Substitutions in a minibinder against a bacterial microcompartment domain protein

The target is a bacterial microcompartment domain-containing protein, from a family known for building protein shells around enzymes. The site considered here spans several loops and the helices and strands beside them.

Target sequence: MDFRIIKSPSSSTKDILRRRMGGNCKTDLESADAIGLVQGKLIDMIYAADIAEKAVGVTVEDIRGTCPQHMVLLGIFGDTSSVEAALNEIKLKMKEVKAI

The starting design is a helical minibinder of 77 residues: SVSEEDVVANMHKLIKEAKESGMSKDKIRPMTNNYWKLKRKLKKMSSKEREEIYEELKKIKAKDFLKFLEKMLKKLA

Modelled complex:
């Protein structure tokens, strides 16, 4: 599972993401200060999406693309501290599941 | 004086309480979008304006936070 954070994303970066999120995306990308990116296998990414949806101060969107081997990419949008907290929560909960 | 971080911490508490109480996603999503918009404006506010917002935040319940955000953003527009 791979994690990235983009702080103060460029308008071009937001345009690339907006095109991959579909026309009915309810997230206001212009209001978000940071973008968290999480990629992994579908089973892990469903779990990660639920964790992120329960986090405070973020919205979660599926980012579409050609995905060999069932890889899924999630965008996590919000202010920088809220995105960092959401990514850390996903990391913690994935470690807990694997430690058992 | 009241810092931006103090105001943000209160807003996070209200959002967390709204989610824990089972508030619908139809209300949580615009609440989160509007929280980002207000947070951005806090950076440009005087300490007196932040103190006024902080005192109002202490009085409201999570169920009323979306209406508070909408009202405040209209006032600041």
């Amino acid at each position: 599972m791979d994690f990235r954070i983009i702080k103060s994303p460029s308008s071009s970066t937001k345009d690339i993401l907006r095109r991959r999120m579909g026309g009915n995306c309810k997230t206001d990308l212009e209001s978000a200060d940071a973008i968290g990116l999480v990629q992994g296998k579908l089973i892990d990414m469903i779990y990660a999406a639920d964790i992120a949806e329960k986090a405070v101060g973020v919205t979660v969107e599926d980012i579409r693309g050609t995905c060999p081997q069932h890889m899924v990419l999630l965008g996590i949008f919000g202010d920088t501290s809220s995105v960092e907290a959401a990514l850390n929560e996903i990391k913690l909960k994935m470690k807990e599941v694997k430690a058992i | 004086s009241v810092s931006e971080e103090d105001v943000v911490a209160n807003m996070h508490k209200l959002i967390k309480e709204a989610k824990e109480s089972g508030m619908s996603k139809d209300k949580i999503r615009p609440m989160t979008n509007n929280y980002w918009k207000l947070k951005r404006k806090l950076k440009k506010m005087s300490s007196k304006e932040r103190e006024e917002i902080y005192e109002e935040l202490k009085k409201i319940k999570a169920k009323d936070f979306l209406k508070f955000l909408e009202k405040m953003l209209k006032k600041l527009a």

All structures here are modelled, so every effect on binding is a prediction and none is a measurement. Each mutant is made from the best design so far, called the parent, and compared with it. Substitutions always refer to the binder. The first parent is the starting design, which has no reliable placement on the target.

The K16I+W36E mutant is predicted to associate with the target less readily than the parent. It trades a charge for a branched hydrocarbon in helix 1, and an aromatic ring for an acid in helix 2. Neither design docks convincingly, so contacts cannot explain the loss.

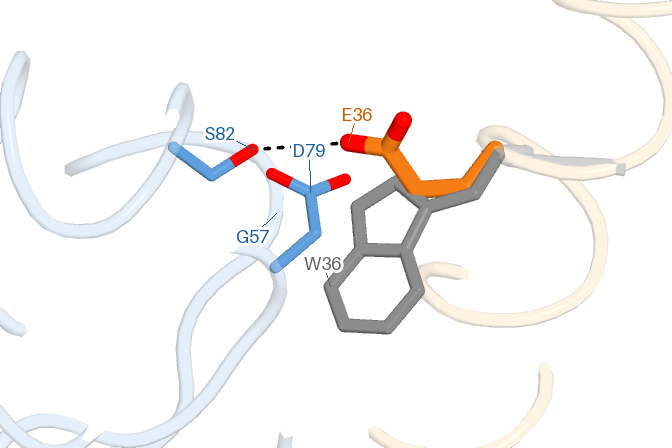
W36E near target Gly57, Asp79 and Ser82, with the old binder laid onto the new pose; in close-ups the old side chain is gray, the new one orange and target residues blue. Each close-up shows one of several predicted models, with close polar atoms joined by dashes; some don't hold up in repeat predictions, and the text doesn't count them.

It would seem from the models that R29L+K37R+K39Y+R40A leaves affinity lower. Helix 2 gives up three positive charges and the binder still finds no settled position, so the cause remains open.

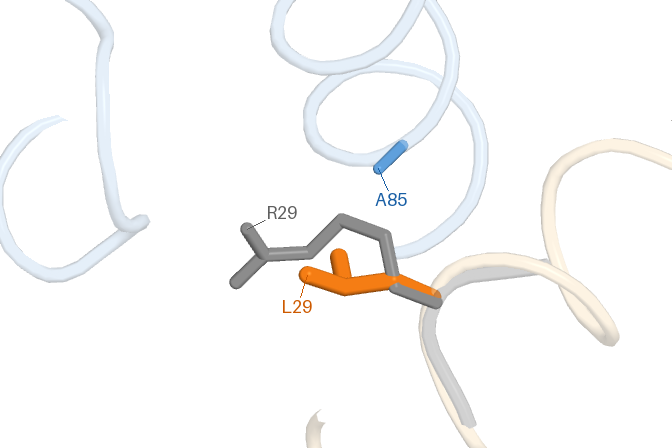
R29L near target Ala85, with the old binder laid onto the new pose.

The T32R mutant is expected to lose affinity. A small helix 2 side chain becomes long and charged, again with no dependable complex to interpret. The starting design remains the parent.

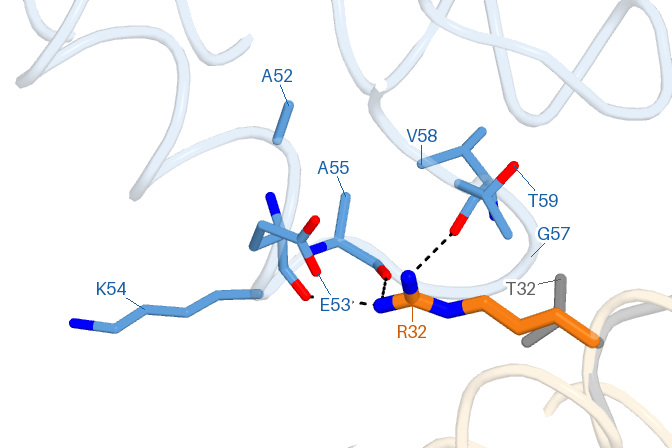
T32R with target residues Ala52 to Ala55 and Gly57 to Thr59.

Predicted binding under H12K+W36M is greatly improved, and a well-defined complex appears. In helix 1, Lys12 lies against target Val56 and hydrogen bonds to Ser82. In helix 2, Met36 rests on target Ser31 and Gly78. A flexible methionine may fit against these small residues better than a rigid tryptophan, while lysine offers both a hydrocarbon stem and a polar tip. The credit cannot be divided between them. Both are carried forward in the new parent.

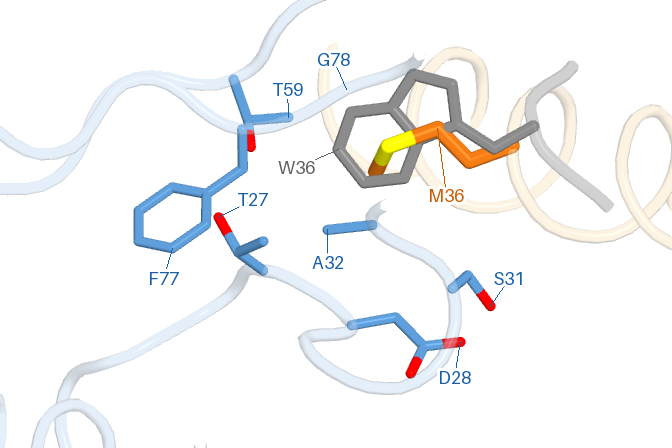
W36M with target Thr27, Asp28, Ser31, Ala32, Thr59, Phe77 and Gly78.

The K43R mutant is computed to associate about as readily as the parent. Lys43, in helix 2, has no lasting contact, whereas arginine forms a salt bridge to target Asp33. Binder Lys39 and Arg40 already pair with that acid, which may be why another partner adds little. The parent is unchanged.

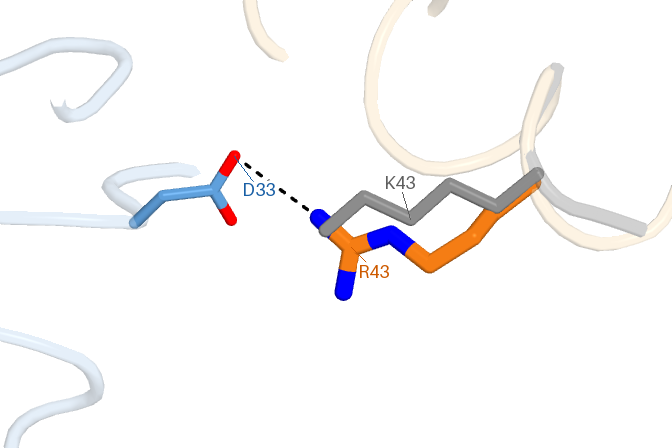
K43R with target Asp33.

R29L+M36A appears to leave predicted affinity much lower. Leu29 removes a positive charge from beside target Lys26 and touches both Lys26 and Thr59, which looks harmless. Ala36, however, only grazes target Ser31 and no longer reaches Gly78. Binder Asn33 and Lys37 also lose their packing against target Thr27 and Asp28, respectively. The missing methionine bulk plausibly loosens this stretch of helix 2, although Leu29 may contribute.

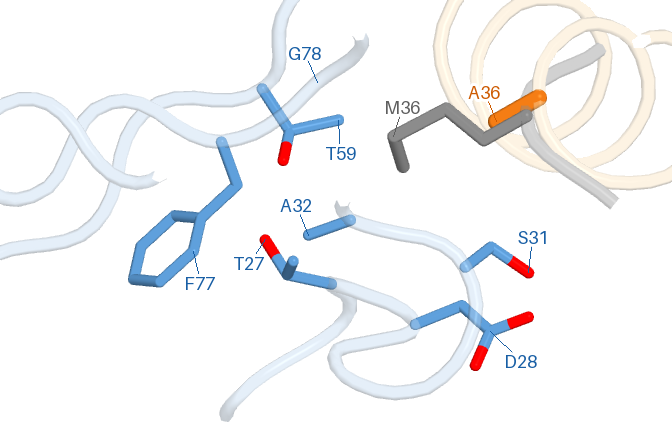
M36A with target Thr27, Asp28, Ser31, Ala32, Thr59, Phe77 and Gly78.

The K16R+T32E mutant is expected to lose a great deal of affinity. Arg16 touches target Val56 as lysine does. Glu32 keeps the threonine's packing on target Gly57, Val58 and Thr59 and adds hydrogen bonds to the backbone of Gly57 and Val58, so the contacts alone do not account for the loss. One possibility is that stripping water from a carboxylate costs more than those bonds repay, but the two substitutions are not separated.

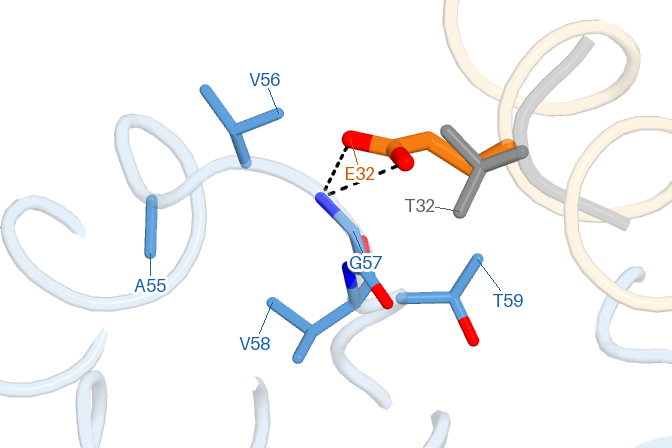
T32E with target residues Ala55 to Thr59.

Modelled binding under K12E+K19E+R29Q+T32N is severely impaired, and the binder loses its defined position. In the parent, Lys12 engages target Val56 and Ser82, Lys19 hydrogen bonds to the backbone of Glu53 and Ala55, Arg29 touches Lys26, and Thr32 covers Gly57 to Thr59. Glutamate cannot donate hydrogen bonds to backbone carbonyls as lysine can, and the target is acidic nearby. The charge reversals are therefore reasonable suspects, though neither is tried alone.

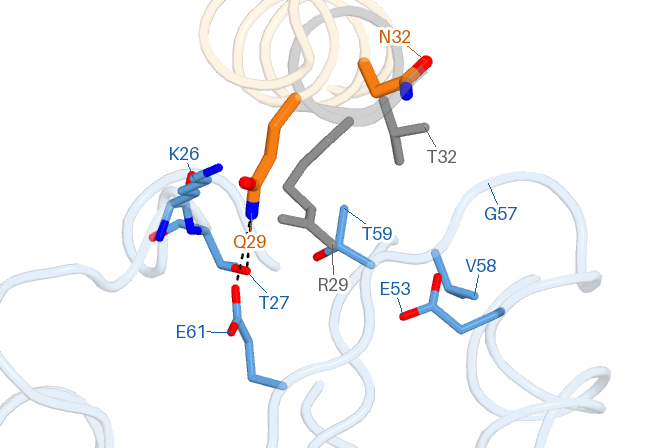
R29Q and T32N with target Lys26, Thr27, Glu53, Gly57 to Thr59 and Glu61.

The R29I+N33D+R40L+K43Y mutant is predicted to associate far less readily, and no reliable complex remains. The parent's Asn33 hydrogen bonds to the backbone of target Lys26 and Asp28, and its Arg40 pairs with target Asp33. Aspartate lacks the amide's donor group, and leucine cannot form a salt bridge. With the charges at binder positions 29 and 43 also gone, helix 2 probably complements this acidic surface poorly.

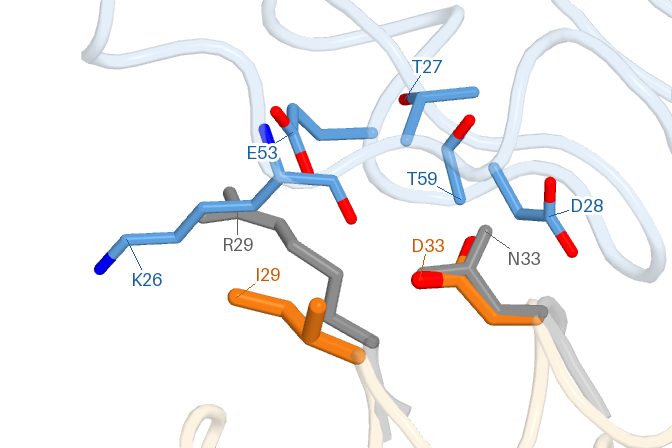
N33D and R29I with target Lys26 to Asp28, Glu53 and Thr59, the mutant laid onto the parent's pose.

In the models, N33H+Y35R+K37L+K39Y leaves affinity far lower, again without a settled placement. Besides replacing binder Asn33, it removes the hydrogen bond from Tyr35 to target Asp79 and the salt bridges from Lys37 to target Asp28 and from Lys39 to target Asp33. Disturbing so much of the polar network at once could explain the result, but singles out no position.

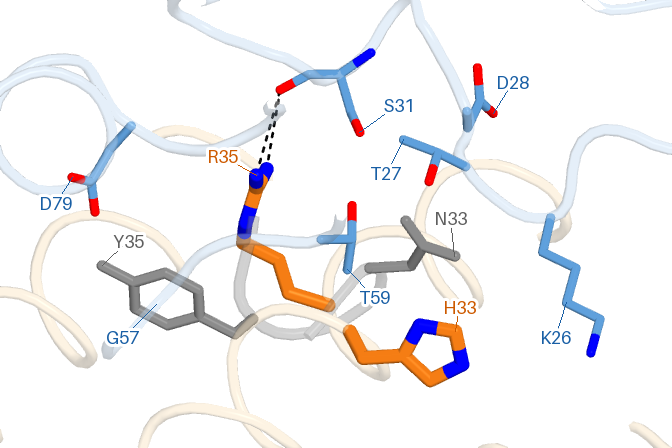
N33H and Y35R with target Lys26 to Asp28, Ser31, Gly57, Thr59 and Asp79.

The R40M mutant is expected to lose affinity. Methionine keeps the arginine's packing against target Ser31 but gives up the salt bridge to Asp33. As the only substitution, it suggests that the charge at binder position 40 matters beyond the space the side chain fills.

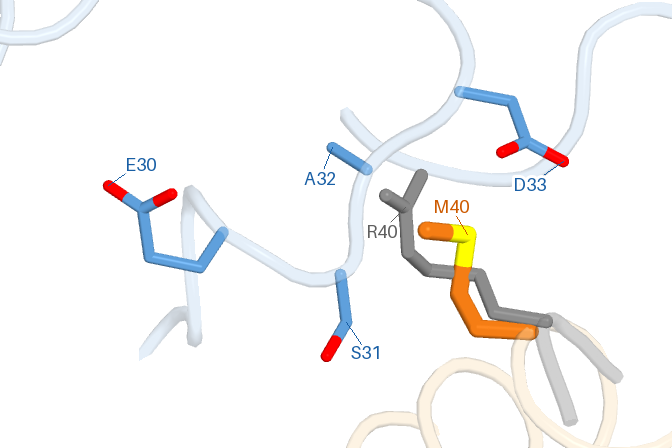
R40M with target Glu30, Ser31, Ala32 and Asp33.

Predicted binding under E4M is impaired. Neither side chain at this early helix 1 position makes steady contact with the target. Elsewhere, binder Lys12 gains a salt bridge to target Asp79 and a hydrogen bond to Ser81, while binder Tyr35 comes away from target Gly57. The binder may be sitting a little differently, but these shifts give no clear explanation.

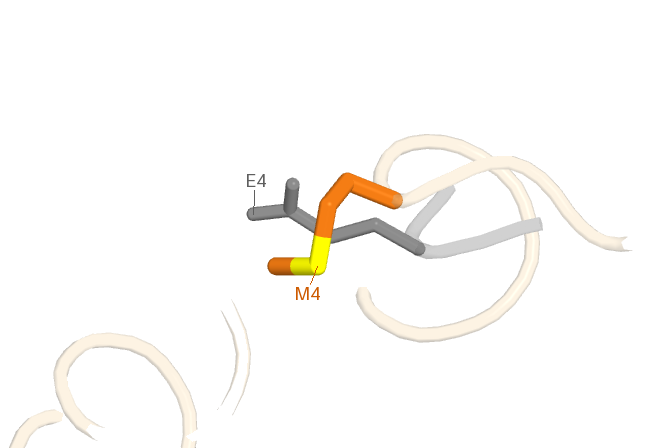
E4M, with no target residue close enough to draw.

The K12R+K16L+R29F+M36K mutant is computed to associate far less readily, with no dependable position on the target. It alters two contacts with target Val56, puts a ring where Arg29 meets target Lys26, and brings a charge to where Met36 lies on target Ser31 and Gly78. Burying a lysine there could be costly, although any of the four may share the blame.

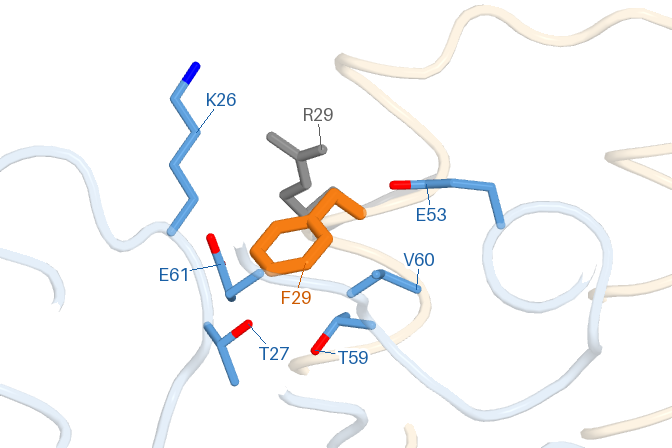
R29F with target Lys26, Thr27, Glu53 and Thr59 to Glu61, the mutant laid onto the parent's pose.

It would seem that K16L+K37R+K43R+K71E leaves predicted affinity higher. Leu16 keeps the contact with target Val56, now with a fully nonpolar side chain suited to valine. Arg37 preserves the packing and salt bridge with target Asp28, Arg43 reaches target Asp33, and position 71 in helix 4 stays clear of the interface. K43R alone makes little difference, so the gain probably involves the others or the combination. Leu16 is also evidently tolerable, despite its presence in the previous mutant. All four pass into the new parent.

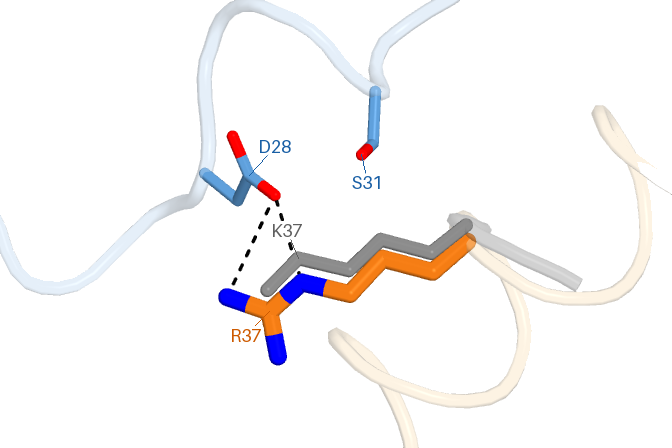
K37R with target Asp28 and Ser31.

The P30A mutant is expected to gain affinity. Neither residue has a steady contact with the target, so the effect is presumably indirect. Proline lacks a backbone NH and strains a helix, whereas alanine favors one, and may steady helix 2 between the contacting residues Arg29, Thr32 and Asn33. This mutant becomes the parent.

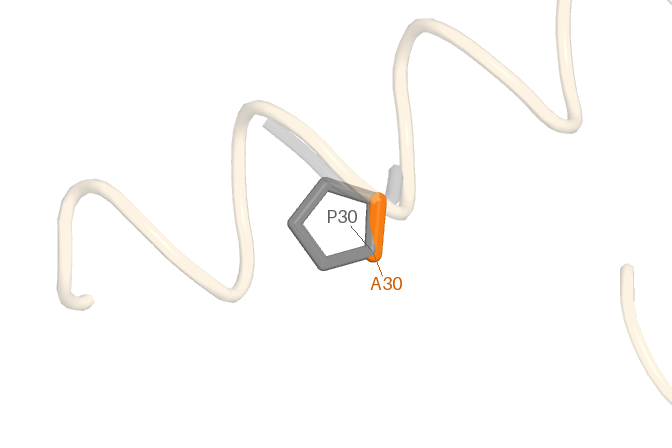
P30A, with no target residue close enough to draw.

Modelled binding under K12N+I15F+M36N+R37Y is severely impaired, and the complex is no longer well defined. In the parent, Lys12 and Ile15 both touch target Val56, Met36 covers Ser31, Ala32 and Gly78, and Arg37 pairs with Asp28. The asparagines shorten two contacting side chains, phenylalanine may crowd the valine, and tyrosine gives up a salt bridge. Their separate costs are unknown.

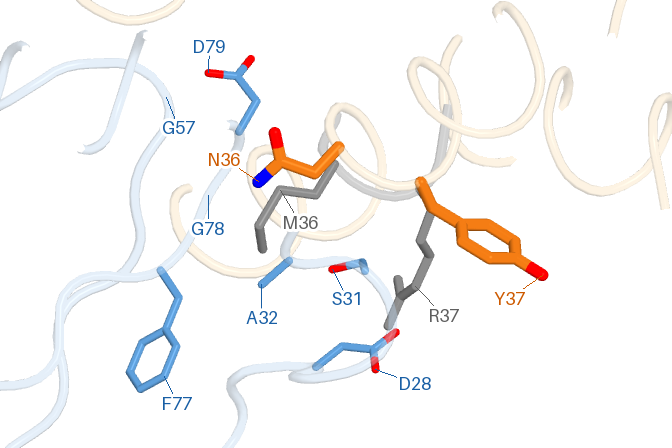
M36N and R37Y with target Asp28, Ser31, Ala32, Gly57 and Phe77 to Asp79.

The F65L mutant is predicted to associate less readily than the parent. This helix 4 position has no lasting target contact with either side chain, so the interface offers no explanation. The larger ring may help support the binder's own fold.

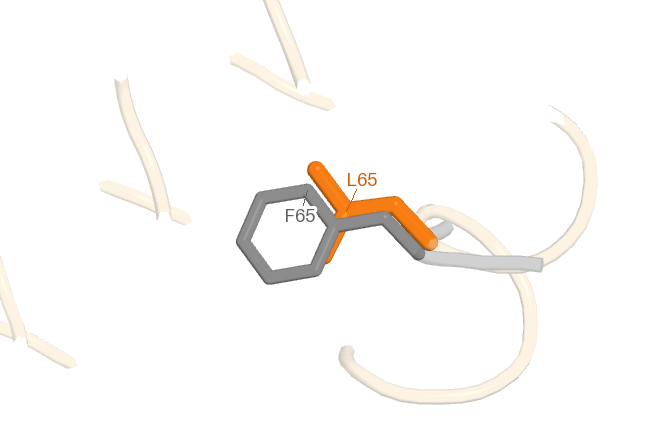
F65L, with no target residue close enough to draw.

Y35F+M36Q+K39N+R40M appears to leave computed affinity lower, although the binder stays docked. Phe35 keeps target Gly57 but loses the tyrosine's contacts with Asp79. Gln36 leaves target Ser31 and Ala32, still touches Gly78, and hydrogen bonds to Asp79 and the Gly57 backbone. Asn39 only brushes target Asp79, and neither it nor Met40 can pair with target Asp33. The new hydrogen bonds seem not to repay these losses, consistent with the earlier cost of R40M alone.

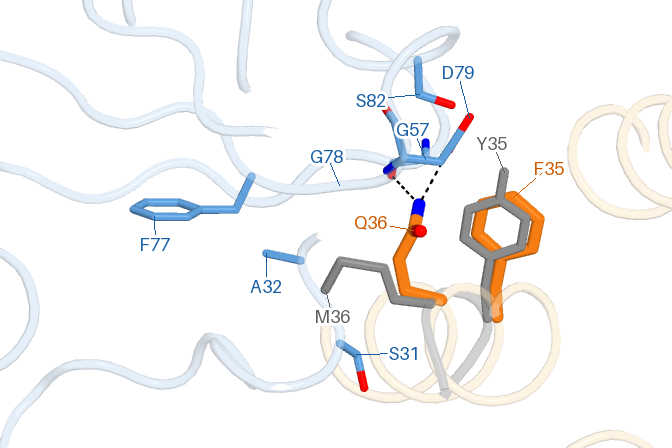
M36Q and Y35F with target Ser31, Ala32, Gly57, Phe77 to Asp79 and Ser82.

The best design overall carries H12K+K16L+P30A+W36M+K37R+K43R+K71E. It has a confidently modelled interface and is predicted to bind far better than the starting design.

Final sequence: SVSEEDVVANMKKLILEAKESGMSKDKIRAMTNNYMRLKRKLRKMSSKEREEIYEELKKIKAKDFLKFLEEMLKKLA

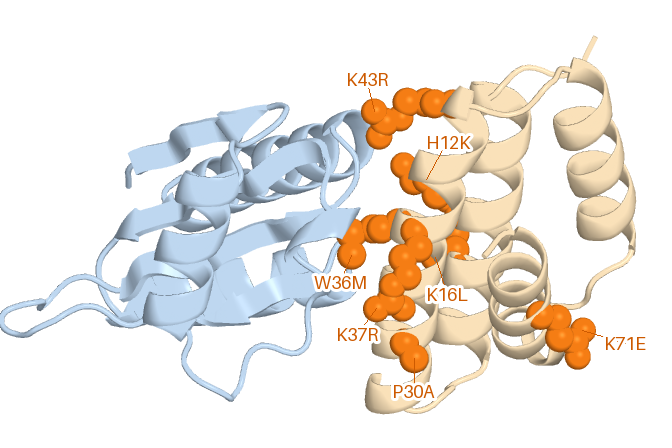
The whole final complex, with the target pale blue, the binder pale orange and side chains that differ from the start as orange spheres.

For this target, the predictions favor a binder that combines close packing on small residues with positive charges directed at the surrounding acids. In helix 1, Ile15, Leu16 and the stem of Lys12 gather around target Val56, while Lys12 and Lys19 supply hydrogen bonds to target Ser82 and to the backbone of Glu53 and Ala55, respectively. In helix 2, the preferred design has a small, neutral Thr32 over target Gly57 to Thr59 and a flexible, nonpolar Met36 over Ser31, Ala32 and Gly78. The amide of Asn33 meets the backbone of target Lys26 and Asp28, and Tyr35 hydrogen bonds to target Asp79.

Around these, the models favor long basic side chains: Arg29 facing target Glu61, Arg37 facing Asp28, and Lys39 and Arg40 facing Asp33, with Arg43 an optional extra partner. Away from the interface, they prefer alanine to proline at binder position 30 and keep Glu4 and Phe65.

The predictions argue against removing the charge at binder position 40. Less directly, since the evidence comes from combined substitutions, they discourage acids at 12, 19, 32 and 33, and very short or charged side chains at 36. An added hydrogen bond or salt bridge is not by itself a sign of better predicted binding.